# Tuning a nanobody against an ATP synthase subunit

The target is a bacterial ATP synthase F1 complex delta/epsilon subunit N-terminal domain-containing protein.

Target sequence: MFGNGKNDSKVESFQLKILSPDKKYFDGEAISVSATNQHGPFDVLAEHTNFFSLLSSGVMVVKTSGGDLPIPMKTGIIKVANHQVIAFVNI

Starting nanobody, numbered sequentially along the chain: QVQLVESGGGLVQPGGRLRLSCAASGFTSKDMVIQWYRQSPGTERELVAAILFDEGRADYGDSVKGRFTISRDNAKTTVYLEMNSLKPEDTATYYCSAYYGDLEYWGRGTQVTVSS

The two are predicted to dock like this:
């Protein structure tokens, strides 16, 4: 008998919104989003726990099935809860 | 209609304390992020603190961490900024802001002046 359980890598996604006061920079499914806070760079993935943080100035990077989307920003916050991620940014 | 009203600003000596309030009304749920910004003349607005209103988790800018505390009163739909160990560089107009849905709402601001 062959066949075994295998630890396949699977691409999980989550719902992500990235908003500013006057524009919606992203609204859809993401594989990951990268950002920086006071403690340094971090990534949010589909299996993330609840998380809330102010963001440091820099470039957020959204990874999607269609490619990466860089979003430069000055200030912002990120909320991660209930399989949803929302960031409010100023450019 | 959604409104945010700040209060509690004033004149205080260095080392003093103040408590700002942001009363929120017109929201149909408490799934909102409330923020405090401040701005001095000739500077850009600074994000000082933010709180998830429904769960109470908060974060702070480096310039105020350890001195300021943001909190909320769920029953009054009000957010507070407790400011301790105030310094002259804390002098600014303080604005309450809320993200609710896909929109951002702003209060009119309240003045805080820290001077001898």
């Amino acid at each position: 008998m062959f066949g075994n359980g295998k630890n396949d890598s699977k691409v999980e996604s989550f719902q992500l919104k990235i908003l500013s006061p006057d524009k919606k920079y992203f609204d859809g499914e993401a594989i990951s989003v990268s950002a920086t806070n006071q403690h340094g760079p971090f990534d949010v993935l589909a299996e993330h726990t609840n998380f809330f943080s102010l963001l440091s100035s820099g470039v957020m990077v959204v990874k999607t099935s269609g490619g990466d989307l860089p979003i430069p920003m000055k200030t912002g916050i990120i909320k991660v809860a209930n399989h949803q991620v929302i960031a409010f940014v100023n450019i | 209609q959604v409104q945010l009203v700040e209060s509690g600003g004033g004149l205080v000596q260095p080392g003093g304390r103040l408590r700002l309030s942001c009363a929120a009304s017109g929201f149909t749920s408490k799934d909102m992020v409330i923020q405090w910004y401040r701005q001095s003349p000739g500077t850009e607005r600074e994000l000082v603190a933010a709180i998830l209103f429904d769960e109470g988790r908060a974060d702070y800018g480096d310039s105020v961490k350890g001195r300021f505390t943001i909190s909320r009163d769920n029953a009054k739909t009000t957010v507070y900024l407790e400011m301790n160990s105030l310094k002259p560089e804390d002098t600014a107009t303080y604005y309450c802001s809320a993200y609710y849905g896909d929109l951002e709402y702003w209060g009119r601001g309240t003045q805080v002046t820290v001077s001898s």

Every structure and binding outcome here comes from computational prediction rather than measurement.

## Mutant 1

Q: The binder's Leu52, in CDR2, rests against target Phe52 and Lys79. Its Asp102, in CDR3, forms a salt bridge with target Lys17 and touches Leu19. Evaluate phenylalanine in place of Leu52 with tyrosine in place of Asp102: better predicted binder, worse, or equivalent?

A: Much worse. No reliable bound arrangement emerges, and either added bulk or lost charge could be responsible.

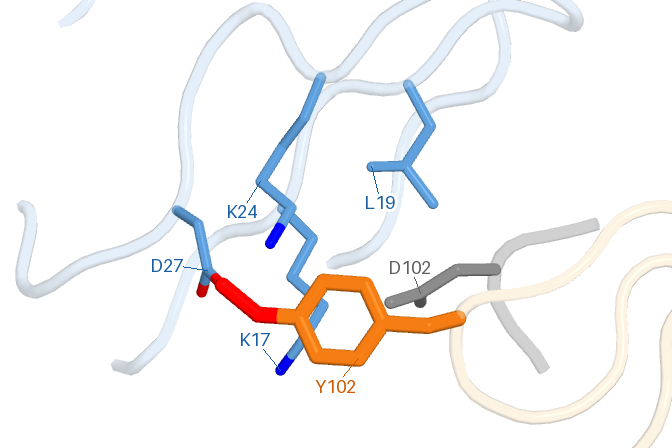
Tyrosine in place of Asp102 near target Lys17 and Leu19, with the old side chain gray, the new one orange and target residues blue. Each close-up shows one of several predicted models, with close polar atoms joined by dashes; some don't hold up in repeat predictions, and the text doesn't count them.

## Mutant 2

Q: In CDR2, Ile51 grazes target Phe52, while Arg57 brushes target Asn50, Phe51 and Phe52. With leucine in place of Ile51 and tyrosine in place of Arg57, is the binder predicted to bind more or less avidly?

A: Less avidly, it seems. Leu51 stays peripheral, and Tyr57 leans on target Phe52. These contacts do not explain the decline.

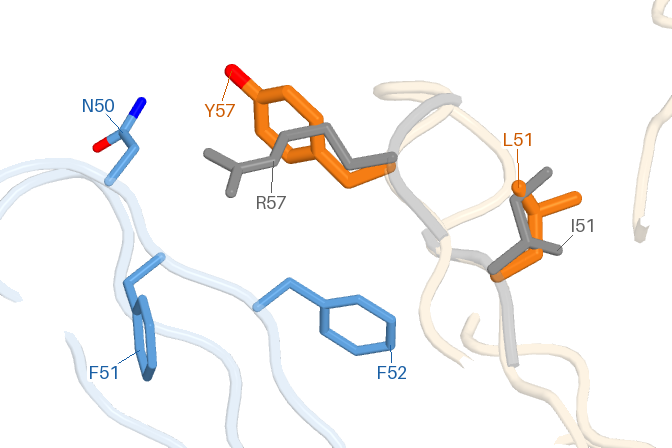
Leucine in place of Ile51 and tyrosine in place of Arg57, beside target Asn50, Phe51 and Phe52.

## Mutant 3

Q: CDR2's Asp59 lies along target Phe52, Ser53 and Leu54, hydrogen bonding to the Leu54 backbone. CDR3's Glu104 touches target Pro21. With glutamate in place of Asp59 and isoleucine in place of Glu104, which way does predicted binding move?

A: No real directional change. The binder shifts: Glu59 keeps its neighbors but loses the hydrogen bond, and Ile104 meets target Leu19. Binder Val33 trades target Phe52 and Ile77 for Phe88. Gains and losses may cancel.

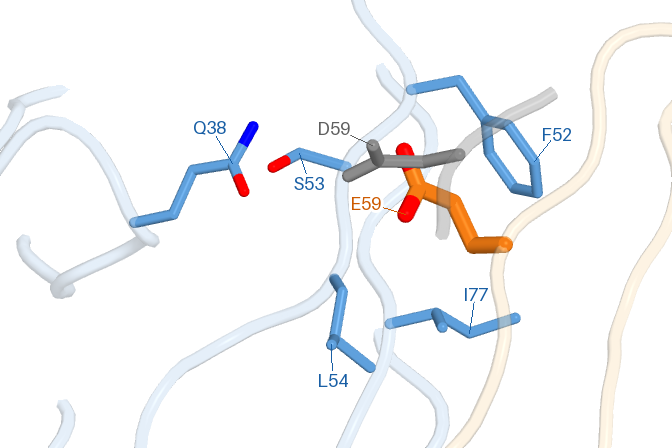
Glutamate in place of Asp59, near target Phe52, Ser53 and Leu54.

## Mutant 4

Q: Binder Asp102 pairs with target Lys17 and touches Leu19. If we introduce only isoleucine in place of Asp102, should we expect improvement?

A: No, expect a steep decline. The complex cannot be modelled with confidence. Isoleucine cannot balance lysine's positive charge, suggesting that the salt bridge is an anchor.

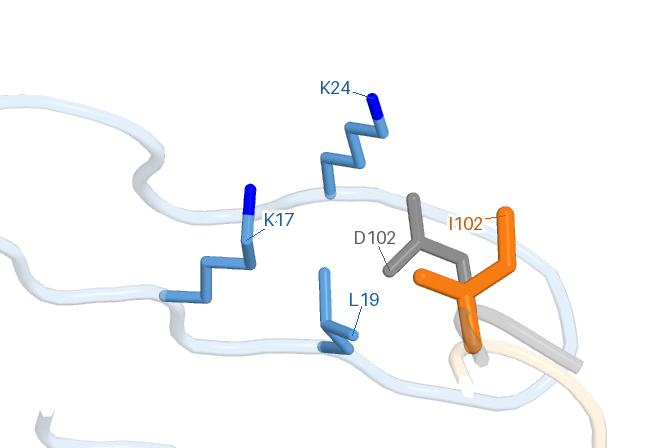
Isoleucine in place of Asp102, near target Lys17, Leu19 and Lys24.

## Mutant 5

Q: Binder Glu104 sits against Pro21 in a target loop. Evaluate glutamine in place of Glu104: better predicted binder, worse, or equivalent?

A: Better, and this becomes the current lead. Gln104 only skims Pro21. Binder Leu47 gains target Ile77 and Arg57 gains target Asn50, while Val33 leaves Ile77 and Tyr37 loses its hydrogen bond to target Asn90. Shedding a charge beside nonpolar proline may help, though the contacts give no clear explanation.

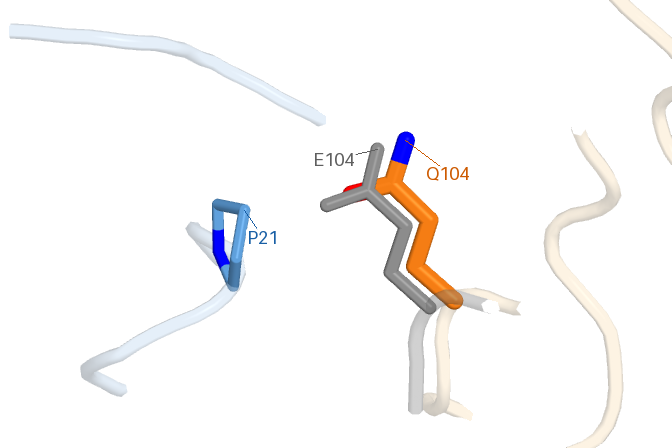
Glutamine in place of Glu104, beside target Pro21.

## Mutant 6

Q: In the current lead, Arg57 touches target Asn50 and Phe52 and hydrogen bonds to the Asn50 backbone. Asp102 holds target Lys17 and Leu19. With valine in place of Arg57 and glycine in place of Asp102, is predicted binding more or less avid?

A: Far less avid, it seems. The binder moves, Val57 hardly reaches target Phe52, and Gly102 offers Lys17 only a backbone hydrogen bond. Binder Val33, Leu47 and Asp59 also lose contacts. The missing salt bridge is a likely contributor.

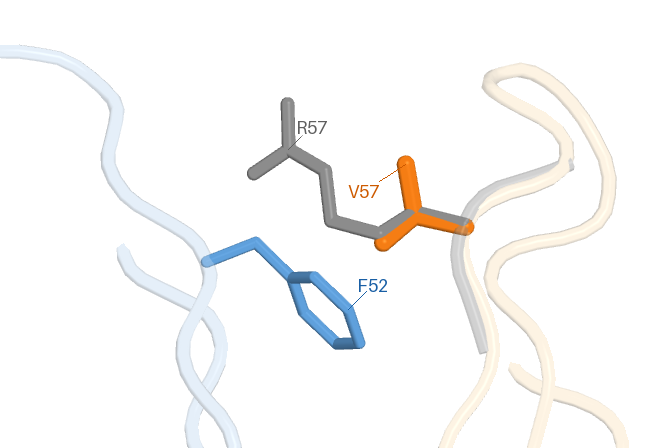
Valine in place of Arg57 near target Phe52, with the old binder laid onto the new pose.

## Mutant 7

Q: With Gln104 present, binder Asp102 still bridges to target Lys17 and touches Leu19. For isoleucine in place of Asp102, what is the direction of any predicted change?

A: Downward: binding deteriorates. Ile102 finds no lasting partner on the target, so nothing appears to replace the charge pair.

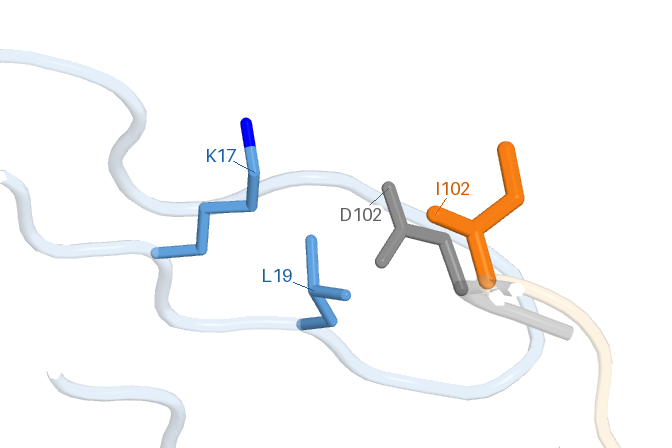
Isoleucine in place of Asp102, beside target Lys17 and Leu19.

## Mutant 8

Q: Binder Leu52 touches target Phe52 and Lys79, and Arg57 engages target Asn50 and Phe52. If we introduce phenylalanine in place of Leu52 and tyrosine in place of Arg57, should we expect improvement?

A: No, expect a large decline. The new phenylalanine keeps only Lys79, and Tyr57 touches target Phe52 without bonding to Asn50. Framework Lys65 loses its hydrogen bond to target Gln38, and Asp102 leaves target Leu19. The paired rings may be too bulky here.

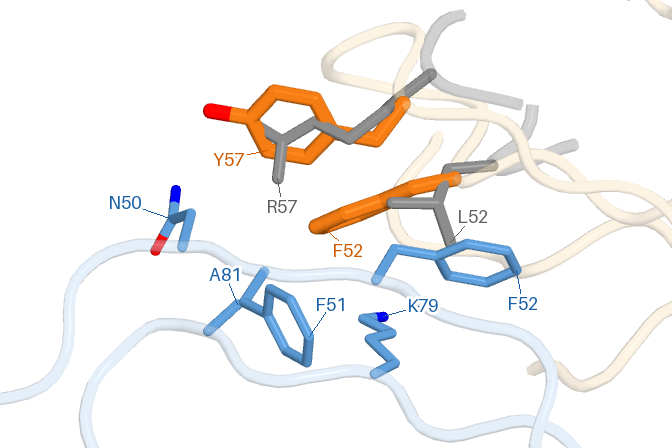
Phenylalanine in place of Leu52 and tyrosine in place of Arg57, near target Asn50, Phe52 and Lys79.

## Mutant 9

Q: CDR1's Gln35 rests on target Ile77. Evaluate methionine in place of Gln35: better predicted binder, worse, or equivalent?

A: Equivalent, so glutamine stays. Met35 touches Ile77 too, but binder Leu47 loses that contact, perhaps offsetting any benefit from a greasier side chain.

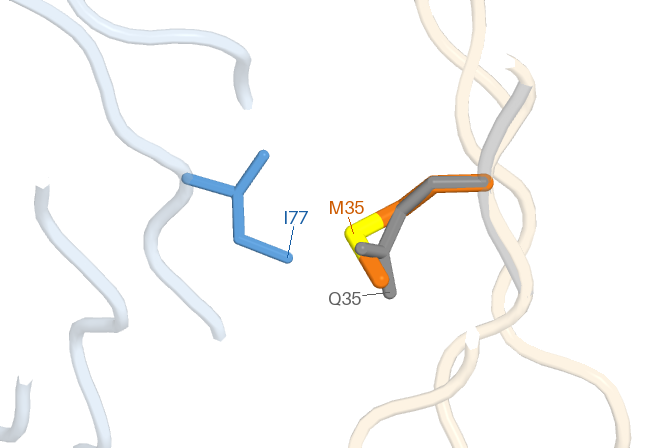
Methionine in place of Gln35, beside target Ile77.

## Mutant 10

Q: CDR1's Val33 touches target Phe52, and Asp59 lines target Phe52 through Leu54, bonding to the Leu54 backbone. With threonine in place of Val33 and glutamate in place of Asp59, is predicted binding more or less avid?

A: Much less avid, it seems. Both keep their neighbors, but the hydrogen bond disappears and binder Arg57 leaves target Asn50. Glu59 is tolerated in mutant 3, which casts suspicion on threonine's polar hydroxyl beside an aromatic ring, though neither mutation is isolated.

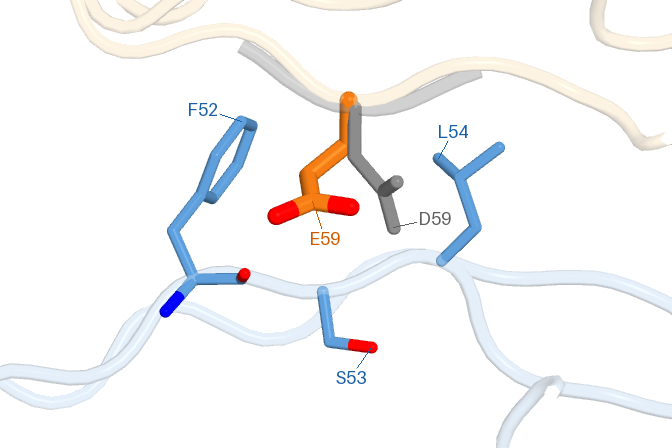
Glutamate in place of Asp59, alongside target Phe52, Ser53 and Leu54.

## Mutant 11

Q: Binder Val33 touches target Phe52, while CDR3's Gly101 has no regular partner. With isoleucine in place of Val33 and glutamate in place of Gly101, which way does predicted binding move?

A: Upward: binding improves, and both mutations enter the current lead. Ile33 spans target Phe52, Lys79 and Phe88, and binder Tyr99 gains target Ile77. Glu101 makes no sustained contact. Fuller nonpolar packing is a plausible cause, but this pair alone cannot assign credit.

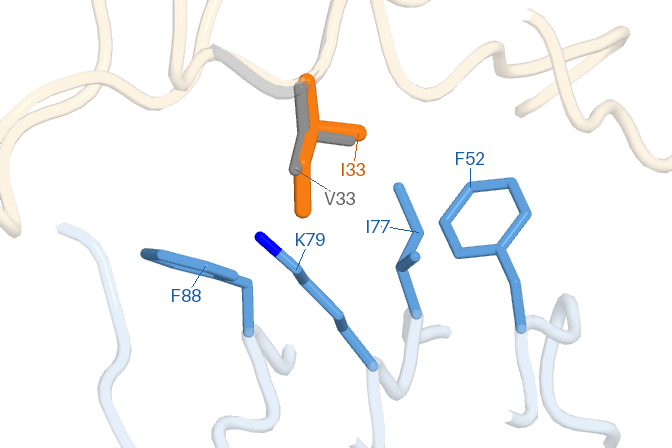
Isoleucine in place of Val33, among target Phe52, Ile77, Lys79 and Phe88.

## Mutant 12

Q: Binder Asp102, now next to Glu101, pairs with target Lys17 and touches Leu19. If we introduce isoleucine in place of Asp102, should we expect improvement?

A: No, expect a sharp decline. Ile102 touches Leu19, and binder Asp59 gains a hydrogen bond to target Gln38, but the salt bridge is gone. The neighboring glutamate apparently cannot stand in.

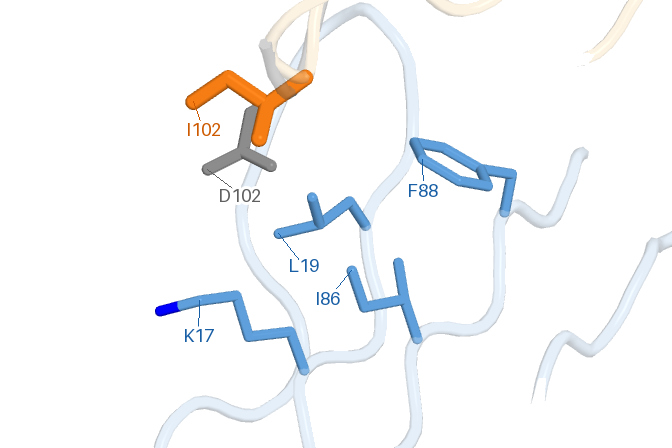
Isoleucine in place of Asp102, near target Lys17, Leu19, Ile86 and Phe88.

## Mutant 13

Q: Binder Arg57 now leans on target Phe52. Evaluate lysine in place of Arg57: better predicted binder, worse, or equivalent?

A: Equivalent, and arginine stays. Lys57 only brushes target Asn50 and Phe52, suggesting that another long, positive side chain suffices even with looser contact.

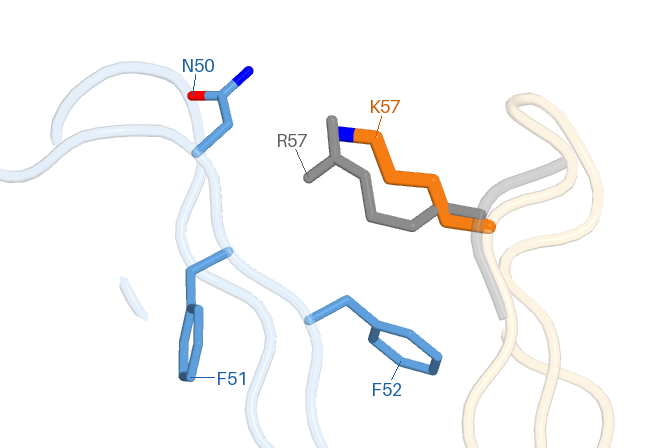
Lysine in place of Arg57, near target Asn50, Phe51 and Phe52.

## Mutant 14

Q: Binder Asp59 lies along target Phe52 through Leu54, hydrogen bonding to Ser53 and the Leu54 backbone. Asp102 engages target Lys17 and Leu19. With phenylalanine in place of Asp59 and tyrosine in place of Asp102, is predicted binding more or less avid?

A: Far less avid, it seems. No dependable complex is found. Each mutation swaps a small polar anchor for a large ring, so either could be responsible.

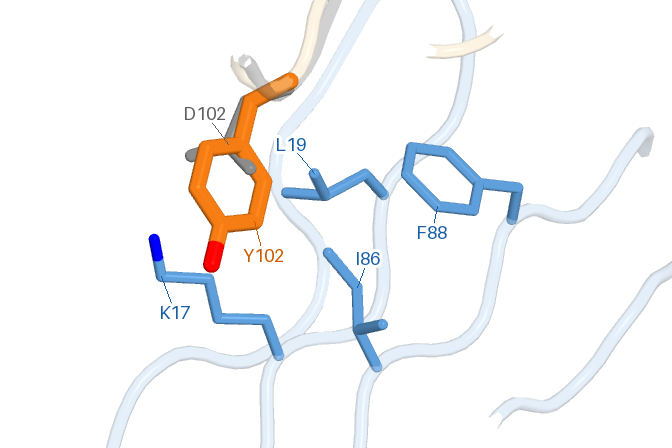
Tyrosine in place of Asp102 near target Lys17 and Leu19, with the mutant laid onto the earlier design's pose.

## Mutant 15

Q: Binder Ile33 touches target Phe52, Lys79 and Phe88. For valine in place of Ile33, with Glu101 retained, what is the direction of any predicted change?

A: Downward: binding deteriorates. Val33 touches Phe52 and Ile77 but misses Lys79 and Phe88. This isolates a benefit from isoleucine, probably because its extra carbon fills the space better.

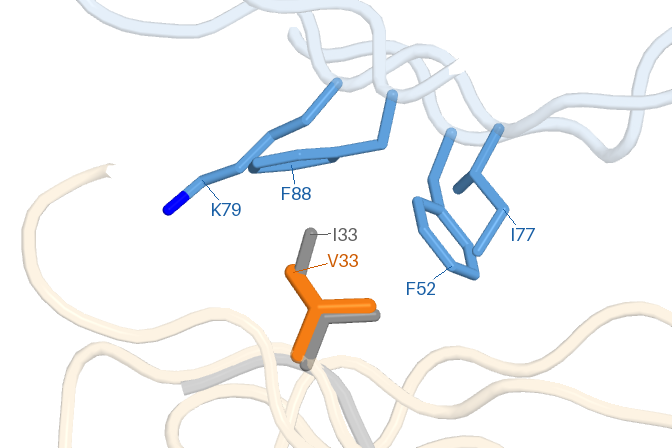
Valine in place of Ile33, among target Phe52, Ile77, Lys79 and Phe88.

## Mutant 16

Q: CDR3's Tyr99 lies against target Ile77 and Phe88. If we introduce methionine in place of Tyr99, should we expect improvement?

A: Yes, improvement is expected, and this becomes the current lead. Met99 keeps both partners and reaches target Ile91. Framework Tyr37 also gains Ile91 and Leu47 gains target Thr75, although Ile33 leaves Phe88. A flexible nonpolar chain probably fits this patch better than a rigid ring.

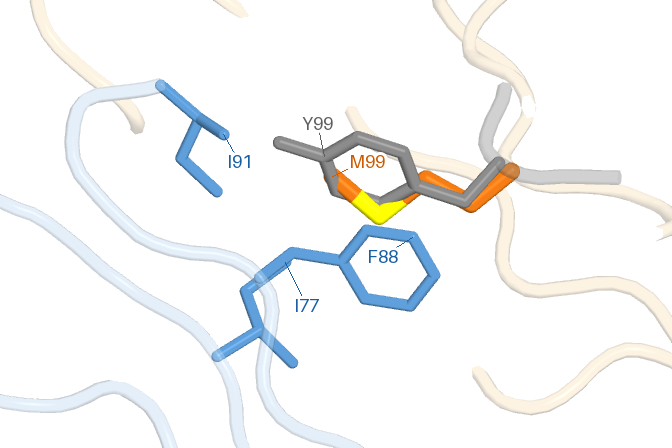
Methionine in place of Tyr99, near target Ile77, Phe88 and Ile91.

## Mutant 17

Q: With Met99 present, binder Asp102 retains its salt bridge to target Lys17 and its contact with Leu19. Evaluate isoleucine in place of Asp102: better predicted binder, worse, or equivalent?

A: Much worse. Ile102 keeps only Leu19. Binder Ile33 trades target Lys79 for Phe88, and Met99 leaves target Ile77. Improved packing elsewhere does not seem to make the charge pair dispensable.

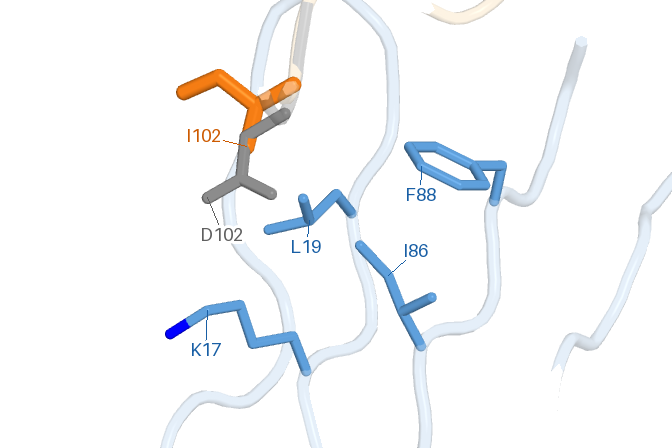
Isoleucine in place of Asp102, with target Lys17, Leu19, Ile86 and Phe88.

## Mutant 18

Q: Binder Asp59 touches target Ser53 and Leu54 and bonds to the Leu54 backbone. With tyrosine in place of Asp59, is predicted binding more or less avid?

A: Far less avid, it seems. The binder finds no convincing placement. Since glutamate can be tolerated without that hydrogen bond, the ring's bulk or the lost charge probably matters too.

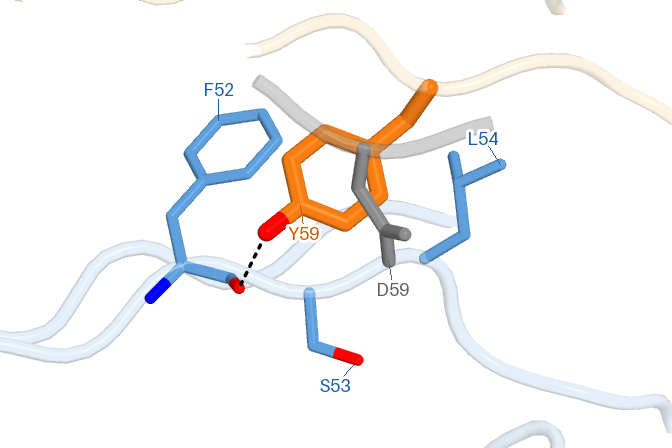
Tyrosine in place of Asp59, near target Phe52, Ser53 and Leu54.

## Mutant 19

Q: Binder Leu52 touches target Phe52 and Lys79. For isoleucine in place of Leu52, which way does predicted binding move?

A: No real directional change, so leucine stays. Ile52 keeps both partners, as might be expected from its similar size and chemistry. Binder Arg57 gains target Asn50 and Asp59 gains target Phe52, while Met99 loses target Ile77.

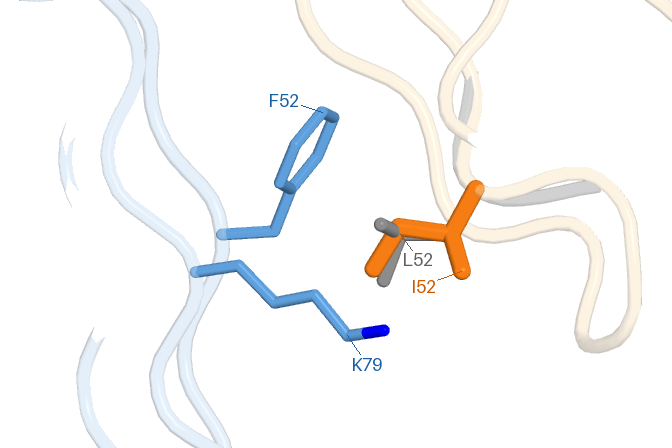
Isoleucine in place of Leu52, beside target Phe52 and Lys79.

## What this target wants

The best design is mutant 16, carrying Ile33, Met99, Glu101 and Gln104. It is predicted to bind far better than the starting nanobody, with a confidently modelled interface.

Final sequence: QVQLVESGGGLVQPGGRLRLSCAASGFTSKDMIIQWYRQSPGTERELVAAILFDEGRADYGDSVKGRFTISRDNAKTTVYLEMNSLKPEDTATYYCSAMYEDLQYWGRGTQVTVSS

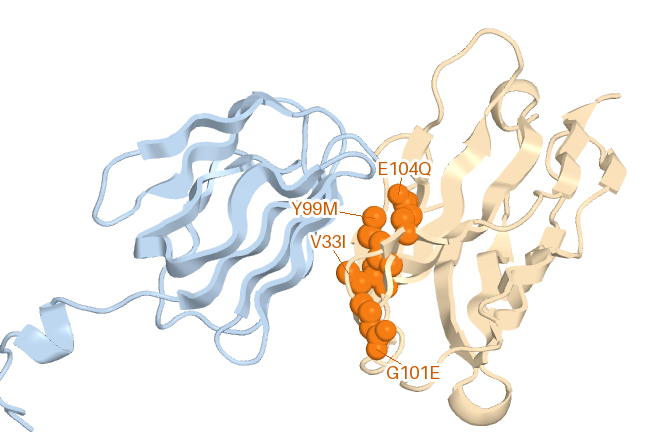
The final complex, with the target pale blue, the binder pale orange and side chains that differ from the start as orange spheres.

The predictions favor nonpolar side chains of moderate size against the target's strands: isoleucine at binder position 33 and leucine or isoleucine at 52, facing target Phe52 and Lys79, and methionine at 99, facing target Ile77, Phe88 and Ile91. Binder Tyr37, Leu47 and Ala50, never varied, extend this surface.

Around it, they favor aspartate at 102 for target Lys17, aspartate at 59 for the target's Leu54 backbone, arginine or lysine at 57, and glutamine over glutamate at 104. Binder Asp31 and Glu44 form salt bridges with target Lys79 and Lys74, and Lys65 hydrogen bonds to target Gln38, though their importance is untested. Glu101 has no demonstrated benefit of its own.

The predictions argue against removing the charge at 102, shrinking Ile33, or placing a ring at 59. Rings at 52 and 57 also accompany declines, but only alongside other mutations.